# Mutating an antibody Fv against archaeal 50S ribosomal protein L38e

Target sequence: MPIEIHSKEEFLKIAERATECRVKRLKNVVKLKLRTKKYLYTLKVKPEEADEILRNIKVKVVEV

Starting Fv: VH: EVQLVESGGGLVQPGGSLRLSCAASGFTDNYGYFHWVRQAPGKGLEWVASISLSTGTTSYADSVKGRFTISADTSKNTAYLQMNSLRAEDTAVYYCARETLGSSSSSGGRYRDYWGQGTLVTVSS VL: DIQMTQSPSSLSASVGDRVTITCRASQSIYNALAWYQQKPGKAPKLLIYSADVLQSGVPSRFSGSRSGTDFTLTISSLQPEDFATYYCQQLYKFPFTFGQGTKVEIK

In silico complex, binder last:
Amino acid sequence: MPIEIHSKEEFLKIAERATECRVKRLKNVVKLKLRTKKYLYTLKVKPEEADEILRNIKVKVVEV
Amino acid sequence: EVQLVESGGGLVQPGGSLRLSCAASGFTDNYGYFHWVRQAPGKGLEWVASISLSTGTTSYADSVKGRFTISADTSKNTAYLQMNSLRAEDTAVYYCARETLGSSSSSGGRYRDYWGQGTLVTVSS
Amino acid sequence: DIQMTQSPSSLSASVGDRVTITCRASQSIYNALAWYQQKPGKAPKLLIYSADVLQSGVPSRFSGSRSGTDFTLTISSLQPEDFATYYCQQLYKFPFTFGQGTKVEIK
């Protein structure tokens, strides 16, 4: 089940149990997707916020 | 080879101004951040300012807000720190640092930072 | 602002000793913590990012761990080149505050 989340704080918490992060860069928004055992989580952020978040995660990152 | 070279330090009187430069070479992209970090003689590290290379968004330590301005010229891969209304407590070695993010998630491979050797700013009568 | 309380401020140790340095964050920073080594007259060198991920080229005797808001840098068997000052830094939100540092000296 895909789940949309709305904060950097929740994203970083979920990233602790994720196995992969997928990054889709669109015109004015970046979609960050975390795969966990049970769910896929999606966060939509501005490009500058995406860079801040990606600095602080250790899971595999794939650009799509 | 990746290098960061700071310049512009020196001796200045209280209330004066200096402009520091951080020239980066060996980078092939304009992503990530430049940071300025300072260290007063015999003291610890203090984060001063950051600028996003992708957006130009800036952030400052409270101790320098309103007096210091960070900027970047992405065509020259160079960051600047304009320091106004300098005070004795601003005396420090100023390091620039540049971070980049790789696409790999292998152990130790994704995040990299690079530091210059620092430039000394002395604020004294 | 997030305060980083680092301890001890200094310690004396012998080559071969196990050394432990701690930082406590004043609030949750998740895993957004880096450890740096600095030798006199040199810029800091990144050892560990994201609390426990060893930077490329850093010896495996260095490790990091997290328990809640408490973070630990461990050197499993101290070597002569490890006598330096160590800093933690939180990278969760601006301002990106450092701990005050821990000087590791020869006993």

H: and L: mark the binder's heavy and light chains, and unprefixed residues belong to the target. Numbering runs sequentially along each chain. All structures and outcomes here are computed, not measured.

The starting site centres on a target helix carrying E48, D51, E52, L54, R55 and N56. H:E99 forms a salt bridge with R55, L:D52 with K58, and L:R66 with E16. Each mutant is compared with the baseline, the best design so far.

## H:T57K

Q: H:T57, in CDR-H2, only grazes E48. Should lysine here be considered a gain-of-binding mutation?

A: No, predicted binding is neutral. Lysine rests against E48, but bringing opposite charges together here seems to add little.

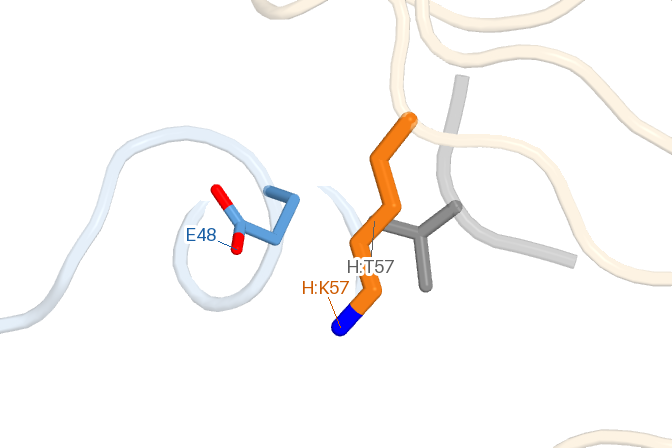
H:T57K beside E48, with the old side chain gray, the new one orange and target residues blue. Each close-up shows one of several predicted models, with close polar atoms joined by dashes; some don't hold up in repeat predictions, and the text doesn't count them.

## L:A32S

Q: L:A32, in CDR-L1, sits against N56. How does the serine mutant stack up against the baseline?

A: Roughly level in predicted binding. Serine keeps that contact, and its hydroxyl finds no hydrogen bond to the target.

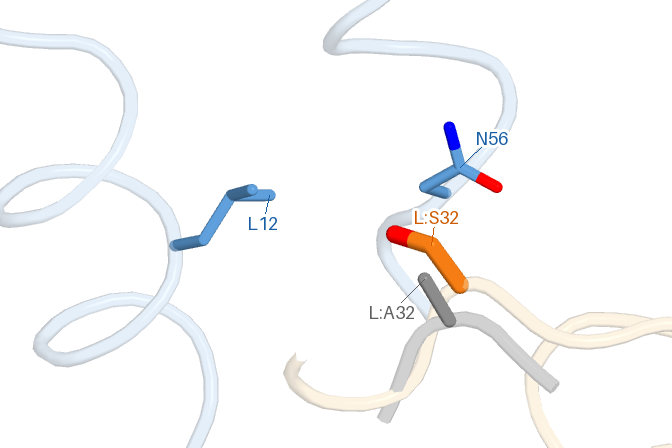
L:A32S with L12 and N56.

## H:R110I

Q: H:R110, in CDR-H3, touches L54 and V61 and hydrogen-bonds to the L54 backbone. Would isoleucine hurt binding?

A: No, likely no real effect. Isoleucine makes no lasting contact, while H:T57 gains a hydrogen bond to E48. The arginine's contacts appear dispensable.

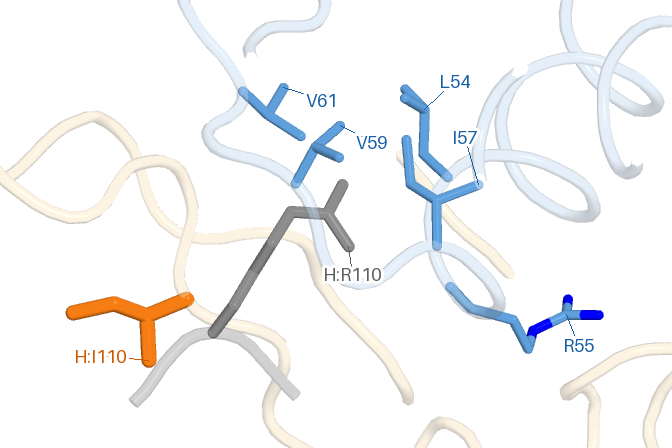
H:R110I with L54, R55, I57, V59 and V61.

## L:V53L

Q: L:V53, in CDR-L2, lies against K58. Does leucine count as a gain-of-binding mutation?

A: No, the prediction is neutral. Leucine also meets K58, so either greasy side chain probably suits the lysine's hydrocarbon stem.

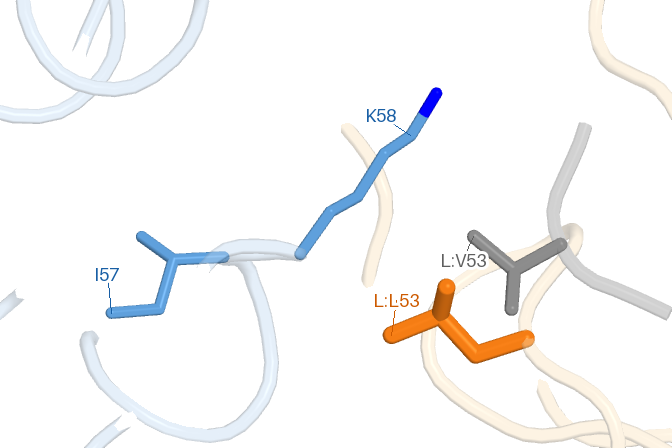
L:V53L with I57 and K58.

## H:S103M

Q: H:S103, in CDR-H3, has no persistent target contact. How does methionine compare?

A: About level in predicted binding. Methionine reaches E63, but H:R110 loses its contacts with the L54 backbone and V61, and H:Y111 leaves R55. These changes may cancel.

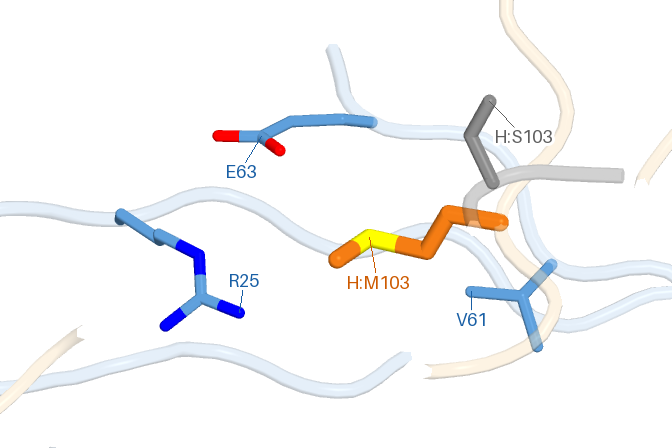
H:S103M with R25, V61 and E63.

## L:Y92F

Q: L:Y92, in CDR-L3, touches K8 and L12 and hydrogen-bonds to E9 and, through its backbone, K8. Would phenylalanine hurt?

A: No, little change is expected. The ring lies against K8, E9 and L12, and the backbone bond survives. The lost hydroxyl bond to E9 seems unimportant.

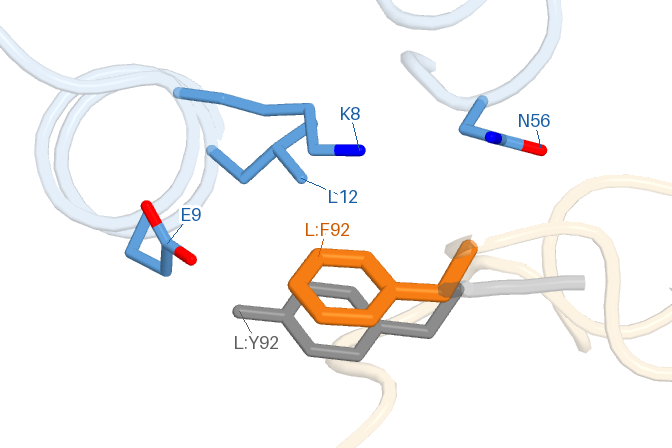
L:Y92F with K8, E9, L12 and N56.

## H:D113N

Q: H:D113, in CDR-H3, makes no regular contact with the target. Is asparagine a gain-of-binding mutation?

A: Yes, it is predicted to gain binding and becomes the baseline. Asparagine also stays off the target. H:L101 moves from L54 to D51, and H:S54 loses its hydrogen bond to D51. These contacts do not explain the gain, though removing a charge might alter how the loop sits.

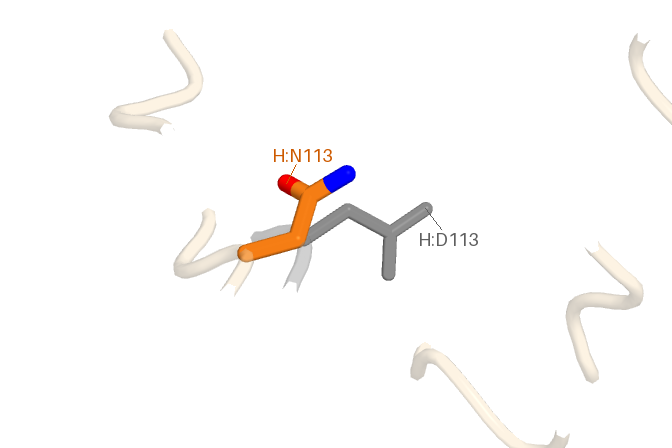
Close-up of H:D113N, with no target residue near enough to draw.

## H:Y33D

Q: H:Y33, in CDR-H1, now rests against D51. How does aspartate stack up against the baseline?

A: Far behind in predicted binding. The model finds no reliable placement for this mutant. Losing the ring and putting a negative charge near D51 are both plausible causes.

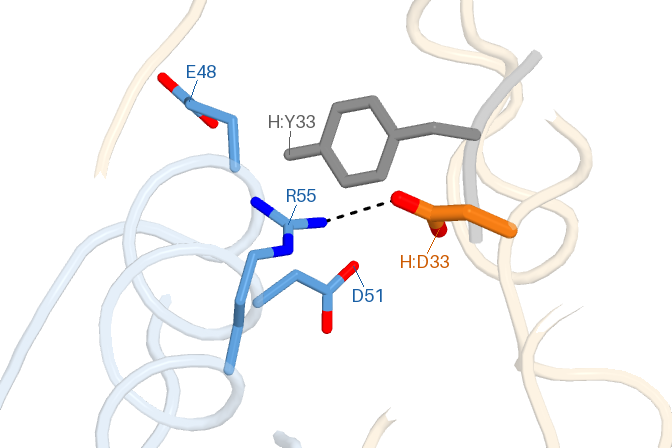
H:Y33D with E48, D51 and R55.

## L:S50E

Q: L:S50, in CDR-L2, lightly brushes R55, N56, I57 and K58. Would glutamate hurt?

A: Yes, it is predicted to hurt badly, and the docking becomes uncertain. Despite the positive charges nearby, glutamate may be too large for a spot so close to the target's backbone.

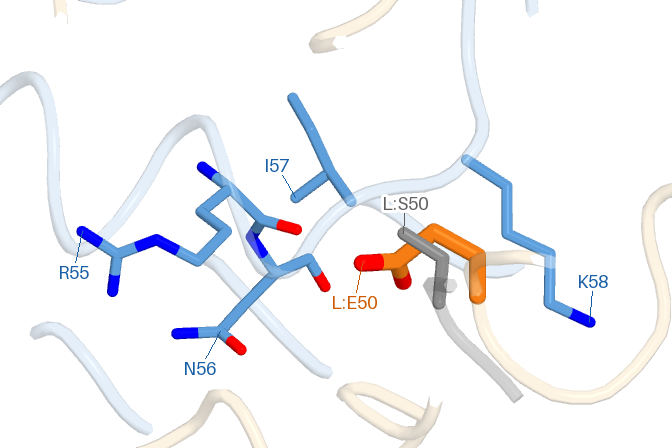
L:S50E with R55, N56, I57 and K58.

## H:R110W

Q: In this baseline, H:R110 only skims V61. Should tryptophan be considered a gain-of-binding mutation?

A: No, it is predicted to lose binding, and no dependable pose emerges. Isoleucine was tolerated in the starting design, so the bulky ring is a likelier culprit than the lost charge.

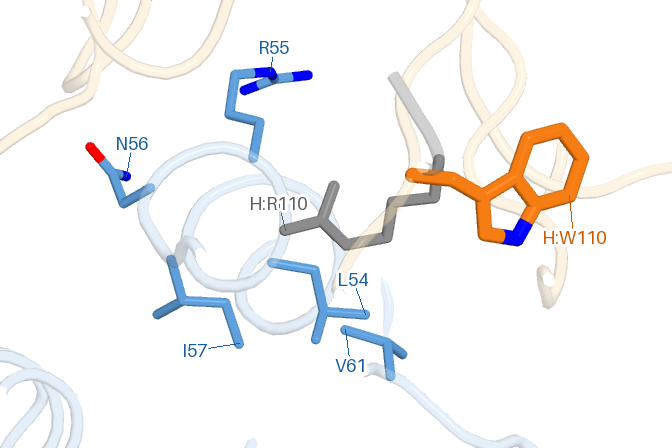
H:R110W with L54, R55, N56, I57 and V61.

## H:Y111K

Q: H:Y111, in CDR-H3, leans on R55. How does lysine compare with the baseline?

A: It is ahead in predicted binding and becomes the baseline, joining H:D113N. Lysine holds no steady contact itself. However, H:L101 regains L54, the L:A32 backbone hydrogen-bonds to N56, and L:Y92 stops leaning on K8 and bonds to E52. Removing the ring may let the Fv settle better against the helix.

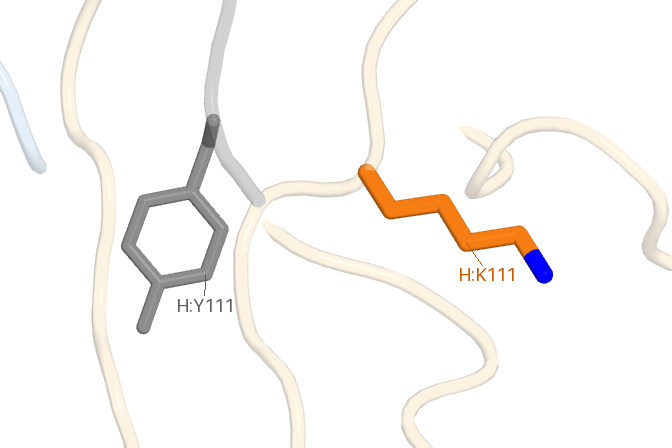
H:Y111K, with the old binder overlaid on the new pose and no target residue near enough to draw.

## H:T57K on H:Y111K/H:D113N

Q: H:T57 now hydrogen-bonds to E48. Would lysine hurt in this setting?

A: No, likely no real effect. Lysine forms a salt bridge with E48, apparently trading one polar contact for another of similar worth.

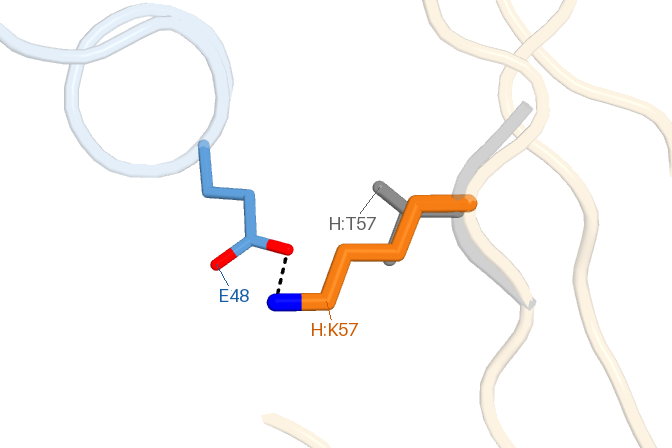
H:T57K with E48.

## H:S103D

Q: The H:S103 backbone now pairs with the backbone of V61 and E63. Is aspartate a gain-of-binding mutation?

A: No, computed binding is neutral. The pairing persists, as it can without a particular side chain. New hydrogen bonds to the target's backbone, from H:G109 to V61 and from H:K111 to L54 and I57, bring no clear benefit.

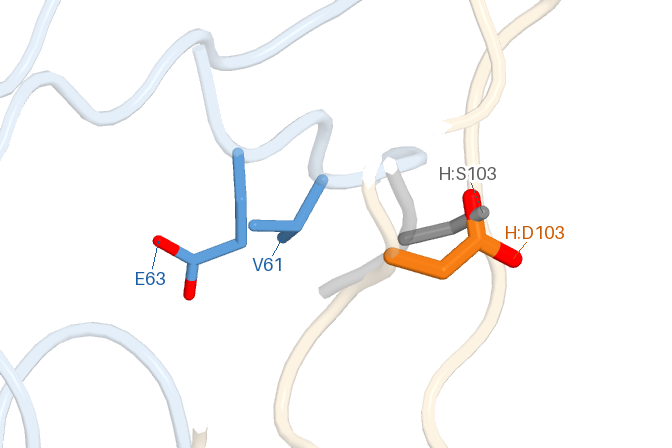
H:S103D with V61 and E63.

## H:Y31K

Q: H:Y31, in CDR-H1, lies against R25 and E63. How does lysine stack up?

A: Far behind in predicted binding. Lysine puts a positive charge near R25, the pose shifts, and H:S103 loses its backbone pairing. H:Y33 also switches its hydrogen bond from D51 to R55. Repulsion and loss of the ring probably both contribute.

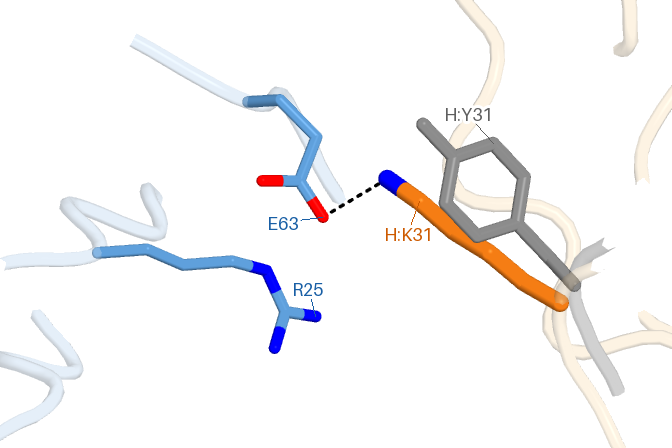
H:Y31K with R25 and E63, the old binder overlaid on the new pose.

## H:Y33V

Q: H:Y33 now both touches D51 and hydrogen-bonds to it. Would valine hurt?

A: Yes, it is predicted to hurt. Valine scarcely reaches D51 or R55, and the H:G109 and H:K111 bonds seen with H:S103D reappear without making up the loss. Since aspartate also loses, this position probably needs tyrosine's reach, and perhaps its hydroxyl.

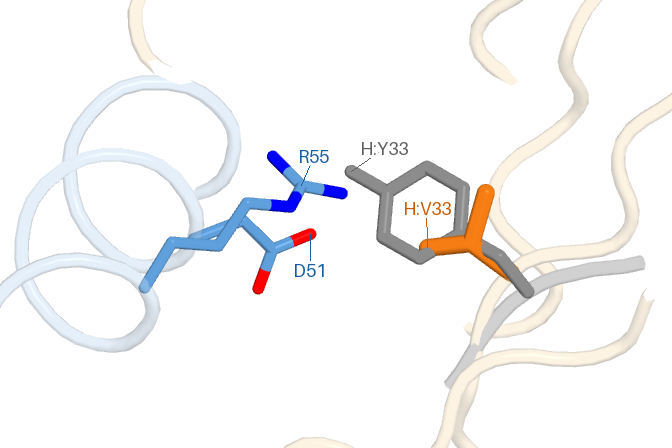
H:Y33V with D51 and R55.

## H:S106D

Q: H:S106, in CDR-H3, hydrogen-bonds to K60 through its backbone. Does aspartate count as a gain-of-binding mutation?

A: No, predicted binding is neutral. That bond disappears and no salt bridge replaces it, suggesting that this position contributes little.

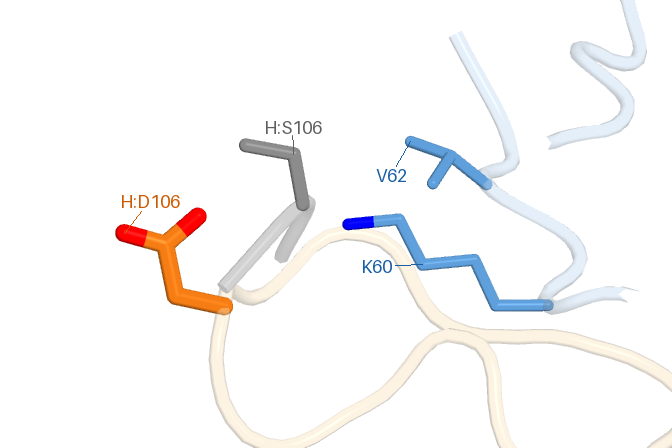
H:S106D with K60 and V62.

## L:Y92S

Q: L:Y92 now hydrogen-bonds to K8 and E52 and rests against E52. How does serine compare with the baseline?

A: It is far ahead in predicted binding and becomes the baseline. Serine only grazes E52, but L:Y30 now meets N56, L:N31 hydrogen-bonds to the N56 backbone, and H:Y33 touches R55. Phenylalanine was neutral in the starting design, so shedding the ring may be what lets CDR-L1 close in.

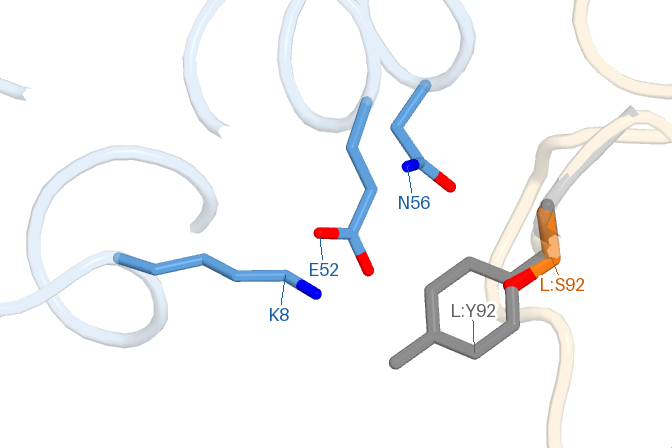
L:Y92S with K8, E52 and N56.

## H:Y111K/H:D113N/L:Y92S

This mutant is the best overall, with a confidently modelled interface and far better predicted binding than the start.

Final Fv: VH: EVQLVESGGGLVQPGGSLRLSCAASGFTDNYGYFHWVRQAPGKGLEWVASISLSTGTTSYADSVKGRFTISADTSKNTAYLQMNSLRAEDTAVYYCARETLGSSSSSGGRKRNYWGQGTLVTVSS VL: DIQMTQSPSSLSASVGDRVTITCRASQSIYNALAWYQQKPGKAPKLLIYSADVLQSGVPSRFSGSRSGTDFTLTISSLQPEDFATYYCQQLSKFPFTFGQGTKVEIK

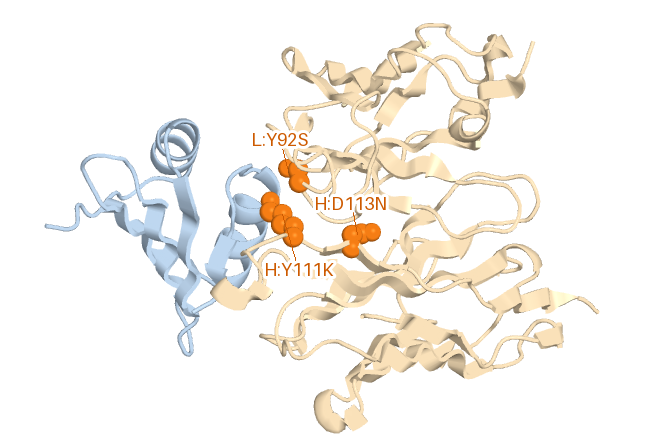
The whole final complex, with the target pale blue, the binder pale orange and side chains that differ from the start as orange spheres.

## What this target wants

The predictions favor a binder gathered around D51 to K58. R55 takes a salt bridge from acidic H:E99 and is flanked by H:Y33, H:L101, L:A32 and L:F96. CDR-L1 hydrogen-bonds to N56, while K58 meets acidic L:D52 and hydrophobic L:V53. Of these, H:E99, H:L101, L:D52 and L:F96 were never mutated, so their importance is inferred from contacts alone.

The models prefer tyrosine at H:33, against D51, and at H:31, against E63. They favor small serine at L:50, which finally bonds to the R55 and I57 backbone, and at L:92. Lysine suits H:111, where it ends up bonding to the L54 and I57 backbone, and neutral asparagine suits H:113. H:103 pairs with the V61 and E63 backbone and tolerates different side chains.

The predictions argue against short side chains at H:33, especially acidic ones, lysine near R25 at H:31, glutamate at L:50 and tryptophan at H:110. Adding opposite charges near E48 or K60 brings no predicted gain, whereas replacing the rings at H:111 and L:92 does, apparently by improving their neighbours' fit.